Researcher: The starting design is a nanobody against an acyl-ACP thioesterase from Cyclobacteriaceae.

Target: MPINQPFQYSKEFEVLSFQVDPKGNLRWASLGDLLQEVAWKHADSRDFGQALFDKGLVWVLSRFHIEVKKMPRWGDKIRVETAGRGVSKLFALREFSVSDASGNQLAWAMSAWLLLDINSKRPQRPAAVLPSELFDPIADENIVPARVEIPLIQDHHTRIKVLPSDLDMNNHVNNVSYIRWIEDVALSNEFSMSSLRINYLAEALCGEAIDIAATKVGNQTFISGMHEGKGIFAAAIE

Starting design: QVQLQESGGGLVQAGGSLRLSCAASGNVDSLFIMGWYRQAPGKEREFVAAIYWSGSTNYADSVKGRFTISRDNAKNTVYLQMNSLKPEDTAVYYCASITRPYWGQGTQVTVSS

Predicted complex (target, then binder):
Amino acid sequence: MPINQPFQYSKEFEVLSFQVDPKGNLRWASLGDLLQEVAWKHADSRDFGQALFDKGLVWVLSRFHIEVKKMPRWGDKIRVETAGRGVSKLFALREFSVSDASGNQLAWAMSAWLLLDINSKRPQRPAAVLPSELFDPIADENIVPARVEIPLIQDHHTRIKVLPSDLDMNNHVNNVSYIRWIEDVALSNEFSMSSLRINYLAEALCGEAIDIAATKVGNQTFISGMHEGKGIFAAAIE
Amino acid sequence: QVQLQESGGGLVQAGGSLRLSCAASGNVDSLFIMGWYRQAPGKEREFVAAIYWSGSTNYADSVKGRFTISRDNAKNTVYLQMNSLKPEDTAVYYCASITRPYWGQGTQVTVSS
């Protein structure tokens, strides 16, 4: 069924000079930063953040689907809205909307999160461990971000080394660092980019080499990151 | 304040094809994700297909490989190409906005055996 519940949290931003690409458009990684910040602020306001961590539980982003109609530019004022959109199996869903100062929608996103036990690293069922009043109705499976299927044949694009600047405060590669790597593939090849789907498959550690491959199939470009034969991320852009 | 108008329904023999259209008007800024649902007599409305602004698509398993959703963003129009139709595809087909609950009036599709 279509989403019929209002957004639950919002925050306004100005697009700053360090957040834009060489053409003055908000970078996809910067957009990711803004979406994640709004998600964390909303989660903290509902005791889904620090209170869960104190109970040995942590949210981990598993899949992200971002659609951009028009990227805002340096100096633009934007509003980011977010809401939880229920649970499908192990995935807790979170929707985002980005609009300009006039209320025109610029971008949309859906994220799928896993709730992990910090010690065991095993996924927990959110419905089994969290109060039911904290969720929207059971999520429609059709709004869950899809698995990205990487084509069997890929062209090697580049190899990168994970640097300290790629890490977040938990000593893991920041989710937006993957987006930056993907956007660099697009910029280097002058691919236009109106959508991103990414699956976060495994952690990457500082000092590891990541082999990035890309394959264009029709209007989509499939991008994978591999470390010693292990999939780190799988993405599709269009 | 979005109006959705379906067209293209009708009667068709099993194995045949139909193309549905959904024209959107009004404040179309909220039409980021468009989709088709269907409702057979005595059954609940079910998801058929969705298409994102970028052209990315999602399909119900029952129609995958037979139905193709597409959109023309300049015309604010969404299409559903239905091939290899089966009697169980008989339903009223509704165009919808997935992110905002705007619905069309529906168009009847009847597939005879």

How does it sit?

Modeller: All structures and outcomes here are computed, and none is measured. Numbering runs sequentially along each chain, without an antibody scheme. The binder's Phe32 and Ile33 in CDR1, Tyr52 in CDR2 and Thr99 in CDR3 gather around target Trp108, on a strand. Binder Ser54 hydrogen-bonds to target Glu67, while CDR3 and the framework meet the target's N-terminus.

Researcher: What does changing phenylalanine 32 to tyrosine, with serine 97 to leucine, do?

Modeller: That variant scores far below the start and has no reliable placement. Phe32 had rested against target Glu67, Lys69, Gln105, Ala107 and Trp108, while Ser97 in CDR3 only grazed target Pro2. Either the added hydroxyl or the bulkier leucine might be hard to accommodate.

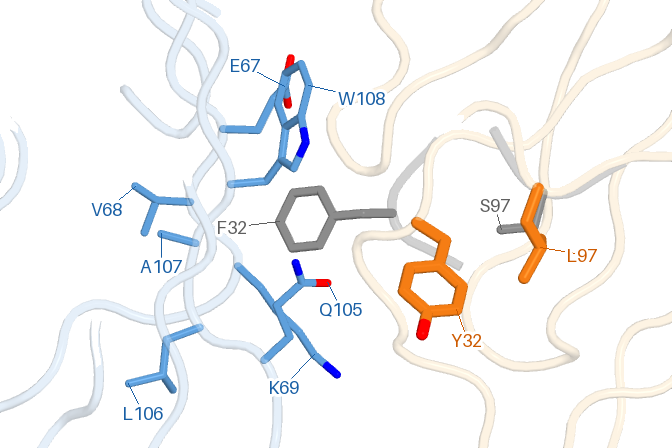
Tyrosine 32 and leucine 97 with target Glu67, Lys69 and Trp108; close-ups show old side chains gray, new ones orange and target residues blue. Throughout, dashed lines are the polar contacts of just the one model drawn; the text goes by what most predictions agree on, which may be fewer bonds.

Researcher: And isoleucine 98 to leucine, in CDR3?

Modeller: It comes out ahead in the prediction and becomes the working design. Ile98 made a backbone hydrogen bond with target Ile3; Leu98 instead lies against target Ile143, which its different branching may suit. Binder Arg100 also gains contact with target Phe7.

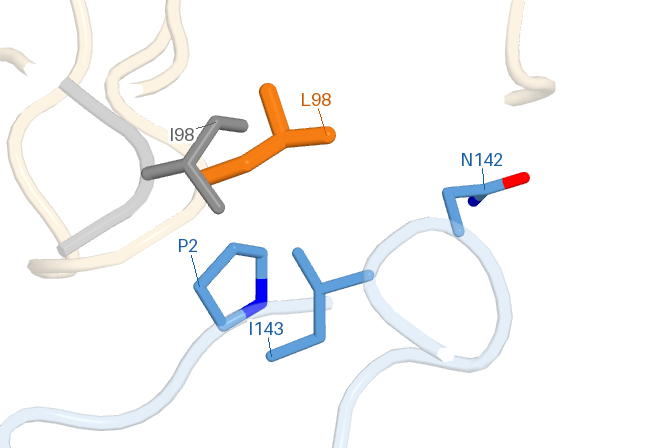
Isoleucine 98 to leucine, with target Pro2, Asn142 and Ile143.

Researcher: What about proline 101 to leucine, in the same loop?

Modeller: It is far inferior by the score. Leucine keeps proline's contacts with target Ile3 and Asn4 and adds Pro2, so the contacts don't explain the drop.

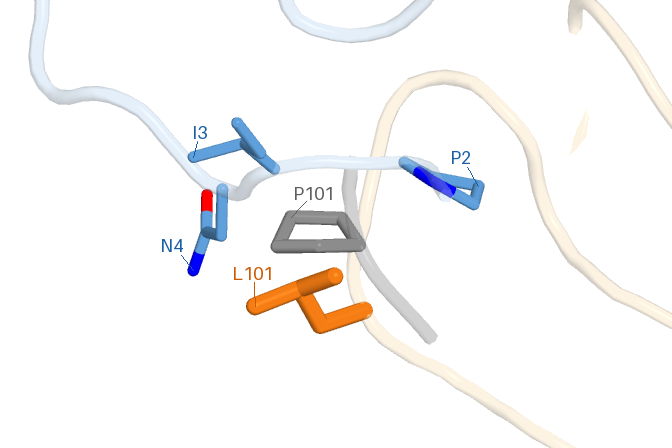
Proline 101 to leucine, with target Pro2, Ile3 and Asn4.

Researcher: Suppose we change serine 30 to threonine and arginine 100 to asparagine.

Modeller: The pair scores below the working design. Position 30, in CDR1, brushes target Gln105 either way. Arg100, though close to the like charge of target Arg85, had a salt bridge with target Glu95 and leaned on Phe7; asparagine only skims target Asn4. Those losses may matter in this pose, but neither change is isolated.

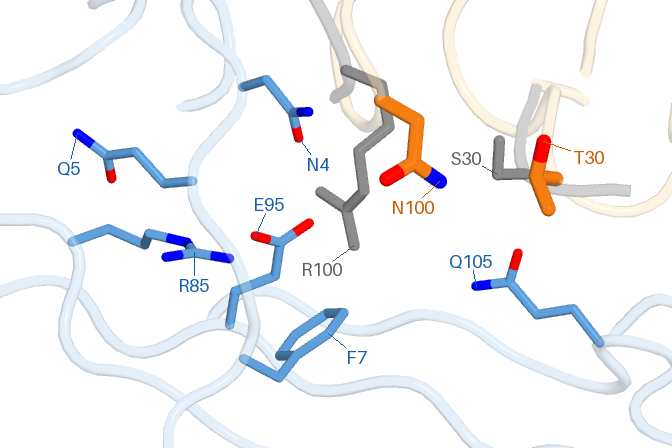
Arginine 100 to asparagine and serine 30 to threonine, with target Phe7, Glu95 and Gln105.

Researcher: How about serine 30 to isoleucine with serine 54 to asparagine?

Modeller: This comes out far behind, with no dependable pose. Ser30 had little contact, whereas Ser54 held target Glu67 through both backbone and side chain. Asparagine may be too large there, though the isoleucine could also contribute.

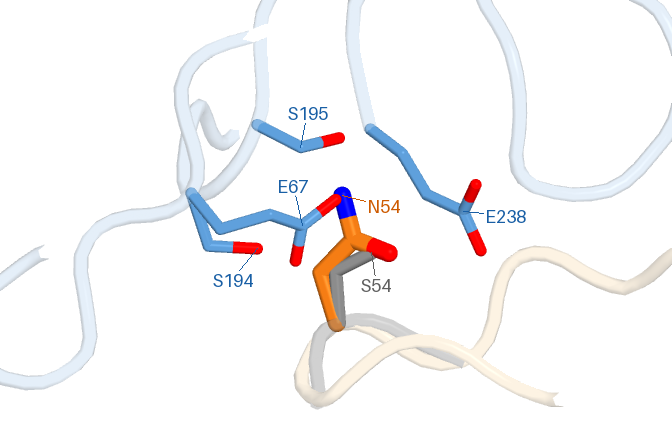
Serine 54 to asparagine, laid onto the earlier pose, with target Glu67 and Ser194.

Researcher: What happens with asparagine 58 to lysine, in CDR2?

Modeller: The variant is superior by the score, and the change is kept. Asparagine hardly reached target Asn142. Lysine lies along it and hydrogen-bonds to the backbone of target Asn142 and Val144. Its length probably brings the amino group within reach of their carbonyls.

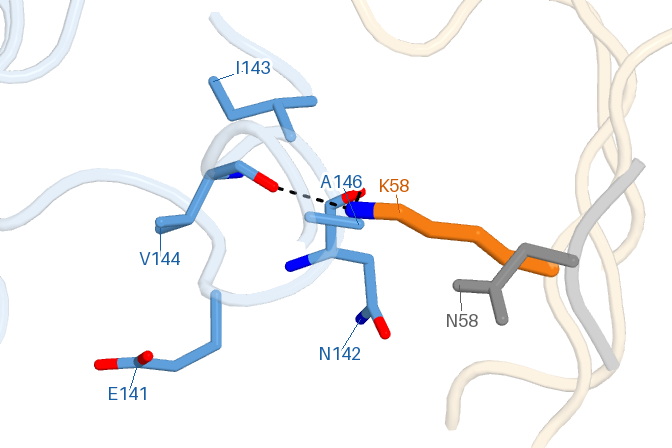
Asparagine 58 to lysine, with target Asn142 and Val144.

Researcher: And aspartate 29 to serine, together with tryptophan 53 to glycine?

Modeller: Together they score above the working design, and both carry forward. Asp29 in CDR1 had a salt bridge with target Lys69, and Trp53 in CDR2 pressed against that same lysine. Ser29 now just touches target Gln105, and Gly53 scarcely meets Lys69. The pose shifts: binder Ile33 reaches target Ile143, and framework Tyr37 leaves the target's N-terminus to hydrogen-bond with Asn142. Smaller residues may let the binder settle differently, but the credit can't be divided.

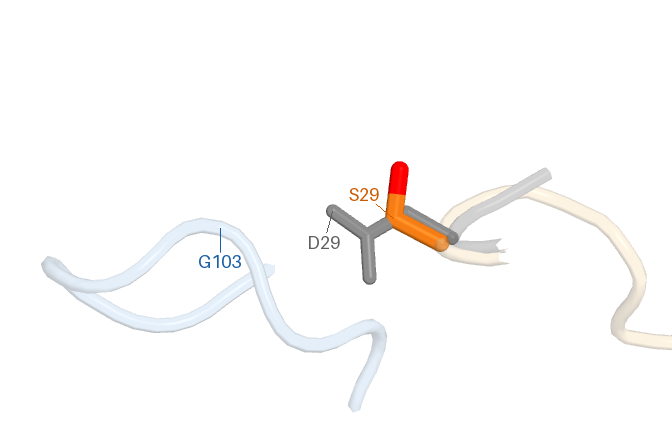
Aspartate 29 to serine near target Gly103, with the old binder laid onto the new pose.

Researcher: What about valine 28 to isoleucine and isoleucine 33 to glycine, both in CDR1?

Modeller: The prediction puts that far behind and cannot place the binder with confidence. Val28 had no stable contact, but Ile33 touched both target Trp108 and Ile143. Glycine removes that hydrophobic side chain, making it the likelier cause.

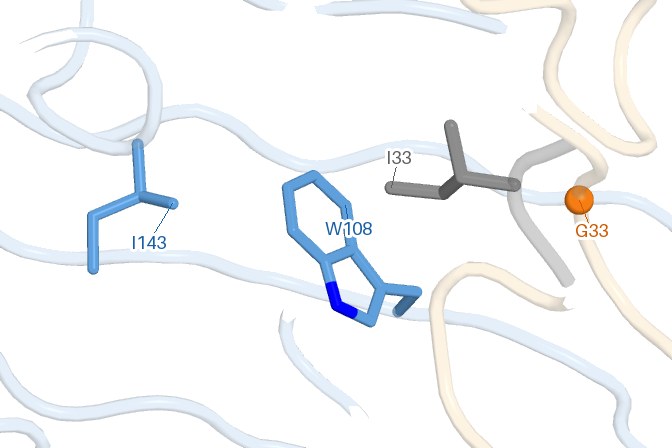
Isoleucine 33 to glycine, with target Trp108 and Ile143.

Researcher: Suppose we return leucine 98 to isoleucine and change proline 101 to lysine.

Modeller: That variant scores far below the working design. Position 98 trades target Asp140 and Ile143 for Trp108, and position 101 leaves target Asn4 without finding a lasting partner. The pose moves, giving CDR1 backbone bonds to target Lys69 but breaking binder Tyr37's bonds to target Asp140 and Asn142. Losing hold of that loop plausibly explains the result.

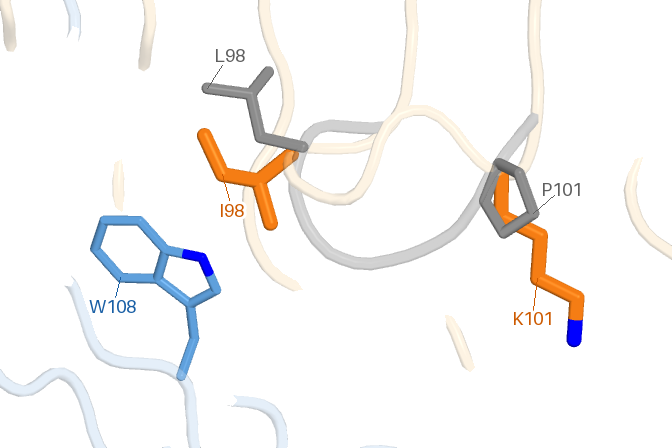
Leucine 98 to isoleucine and proline 101 to lysine, with target Trp108 and the old binder laid onto the new pose.

Researcher: And valine 28 to isoleucine alone?

Modeller: It scores about level, so valine stays. Neither residue keeps contact with the target. This points to glycine 33 as the cause of the earlier pair's drop.

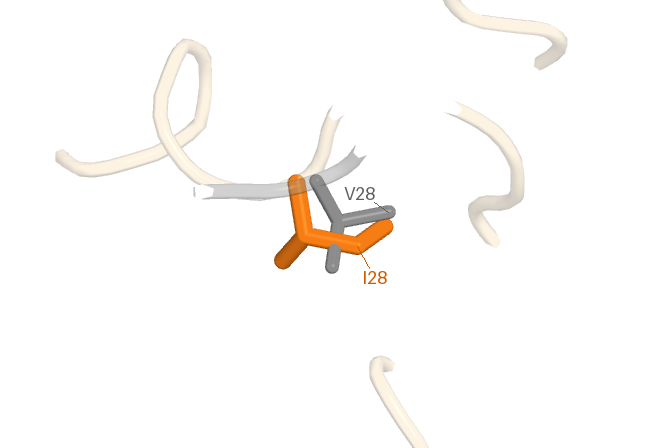
Valine 28 to isoleucine, with no target residue close enough to draw.

Researcher: What do arginine 100 to proline and proline 101 to arginine do?

Modeller: The swap comes out ahead and joins the working design. By now Arg100 rested only on target Pro6, and Pro101 on target Asn4. Pro100 has no regular contact, but Arg101 forms a salt bridge with target Asp140 and a hydrogen bond to the backbone of Ala139. Binder Thr99 also leaves target Trp108 for Ile143 and a hydrogen bond with Glu95. Arginine suits that acidic site, and proline may help aim it; their effects aren't separated.

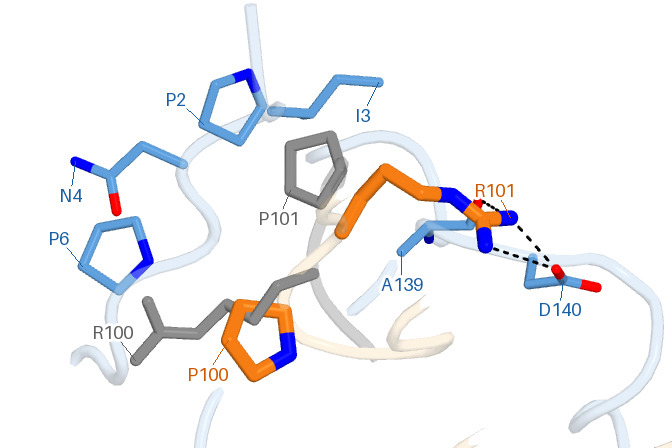
Proline 101 to arginine and arginine 100 to proline, with target Pro6, Ala139 and Asp140.

Researcher: How does phenylalanine 32 to glutamine fare?

Modeller: By the score it is far inferior, and its position on the target becomes uncertain. The ring had lain against target Ala107, Trp108, Glu67, Lys69 and Gln105. A flexible, polar amide probably cannot replace that broad, flat surface.

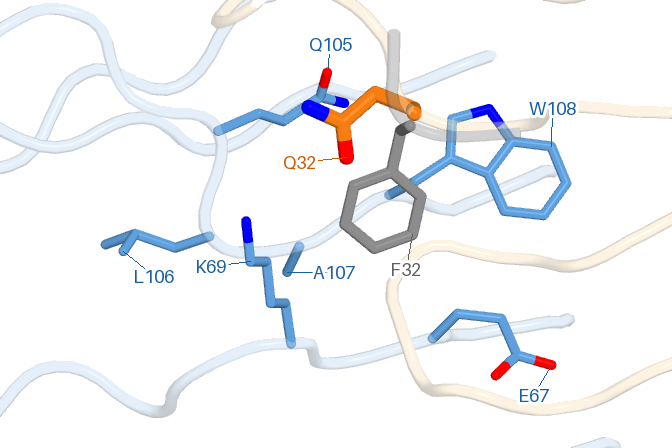
Phenylalanine 32 to glutamine, laid onto the earlier pose, with target Lys69, Ala107 and Trp108.

Researcher: And serine 54 to aspartate?

Modeller: It falls far behind in the prediction, with no trustworthy pose. Serine hydrogen-bonded to target Glu67 and fitted against it and Val68. Aspartate would put a larger, negative group beside that glutamate, so repulsion and crowding are both plausible.

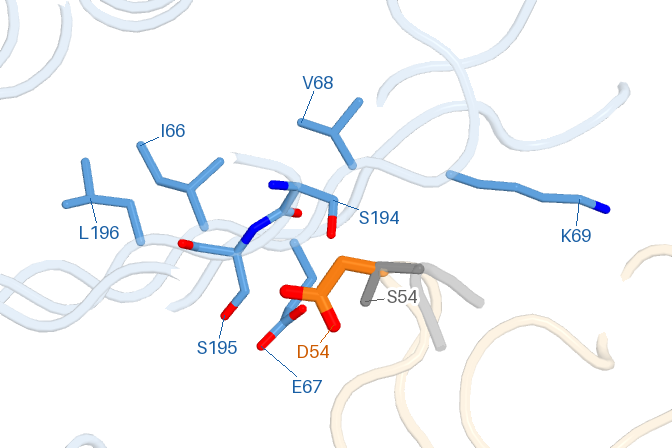
Serine 54 to aspartate, laid onto the earlier pose, with target Glu67 and Val68.

Researcher: What about serine 54 to glycine, with arginine 101 to methionine?

Modeller: The variant scores below the working design. Glycine lacks serine's hydroxyl but makes backbone hydrogen bonds to target Glu67 and Ser194. Methionine gives up the links to target Asp140 and Ala139 for contact with Pro2, and binder Thr99 loses target Glu95 and Ile143. I suspect the CDR3 losses, though either change could contribute.

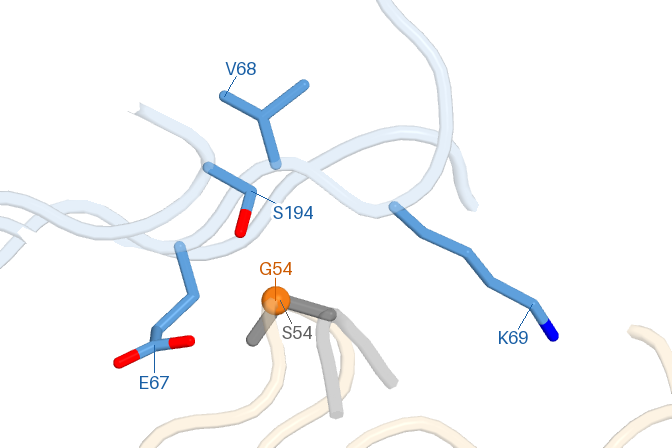
Serine 54 to glycine, with target Glu67 and Ser194.

Researcher: What does serine 29 to glycine do?

Modeller: The score is essentially unchanged, and serine stays. It only skims target Gly103, Asn104 and Gln105, and glycine still brushes Gly103 and Gln105, so the hydroxyl seems to add little.

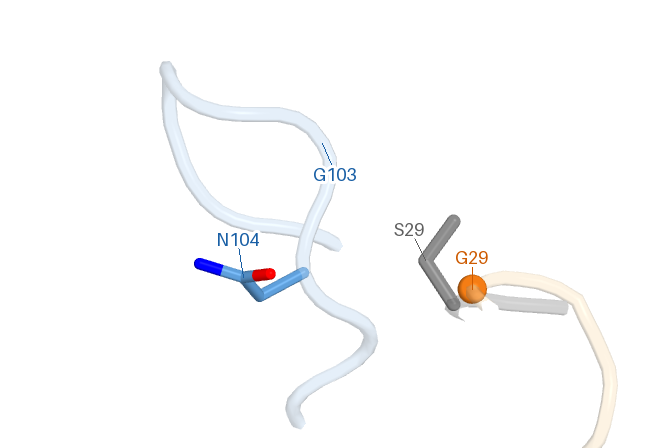
Serine 29 to glycine, with target Gly103 and Asn104.

Researcher: And serine 29 to asparagine?

Modeller: It comes out roughly even and is not adopted. Asparagine grazes the same target loop as serine, suggesting that this edge position tolerates various small, neutral residues.

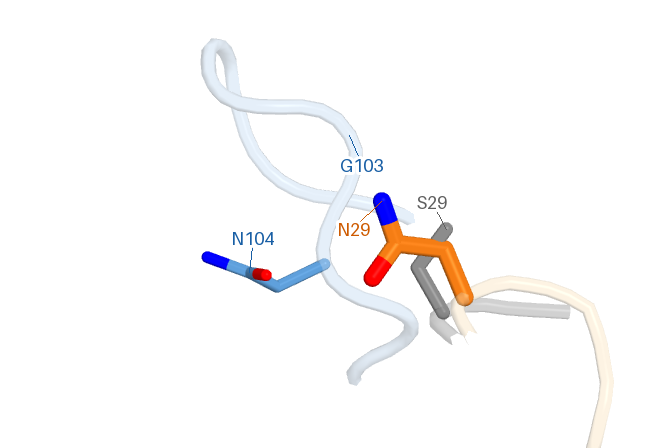
Serine 29 to asparagine, with target Gly103 and Asn104.

Researcher: What about isoleucine 33 to leucine?

Modeller: That is inferior by the score. Both touch target Trp108, but with leucine here, binder Leu98 loses contact with target Asp140. Side-chain shape may matter for how the neighbouring loops fit.

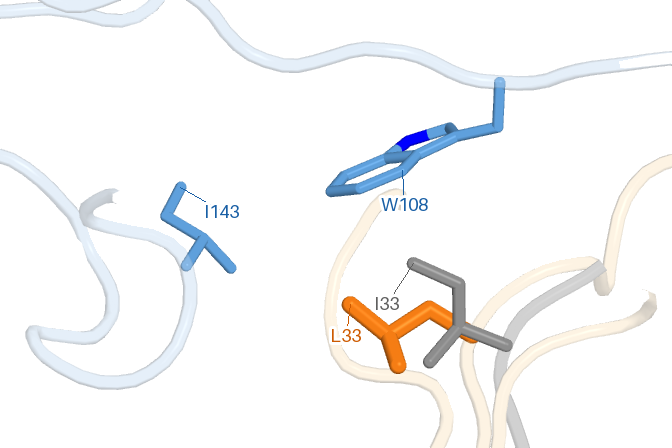
Isoleucine 33 to leucine, with target Trp108 and Ile143.

Researcher: Which design is best overall?

Modeller: The working design, which scores far above the start and has a confidently predicted interface. It carries aspartate 29 to serine, tryptophan 53 to glycine, asparagine 58 to lysine, isoleucine 98 to leucine, arginine 100 to proline and proline 101 to arginine.

Final design: QVQLQESGGGLVQAGGSLRLSCAASGNVSSLFIMGWYRQAPGKEREFVAAIYGSGSTKYADSVKGRFTISRDNAKNTVYLQMNSLKPEDTAVYYCASLTPRYWGQGTQVTVSS

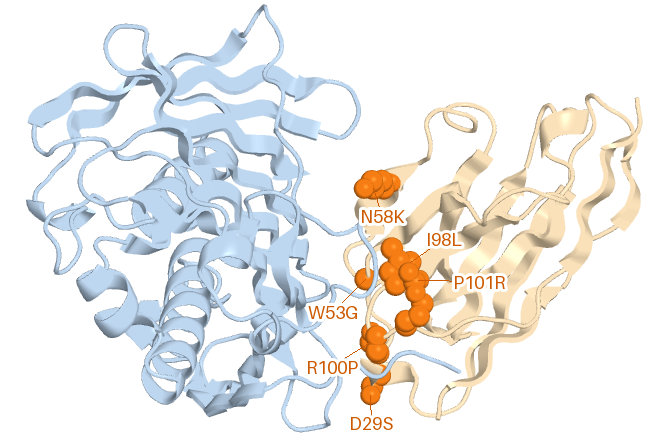
The final complex, with the target pale blue, the binder pale orange and side chains that differ from the start as orange spheres.

Researcher: So what does this target want from a binder?

Modeller: The predictions favor a hold on two areas. On the strands around target Trp108 and Glu67, they favor phenylalanine at binder position 32 and isoleucine at 33, with Tyr52 alongside and small hydrogen-bonding residues, Ser54 and Ser56, facing the glutamate.

On the target loop from Ala139 to Val144, they favor long, positive side chains: Lys58 for the backbone and Arg101, paired with Pro100, for Asp140. Binder Leu98 and Thr99 cover target Ile143, Thr99 also bonds to target Glu95, and framework Tyr37 and Phe47 add support.

They argue against trading the ring at binder position 32 for an amide, removing or reshaping the side chain at 33, placing an acid at 54, or using leucine at 101. Positions 28 and 29 appear tolerant of modest changes. Extra contact with the target's N-terminus does not by itself improve predicted binding.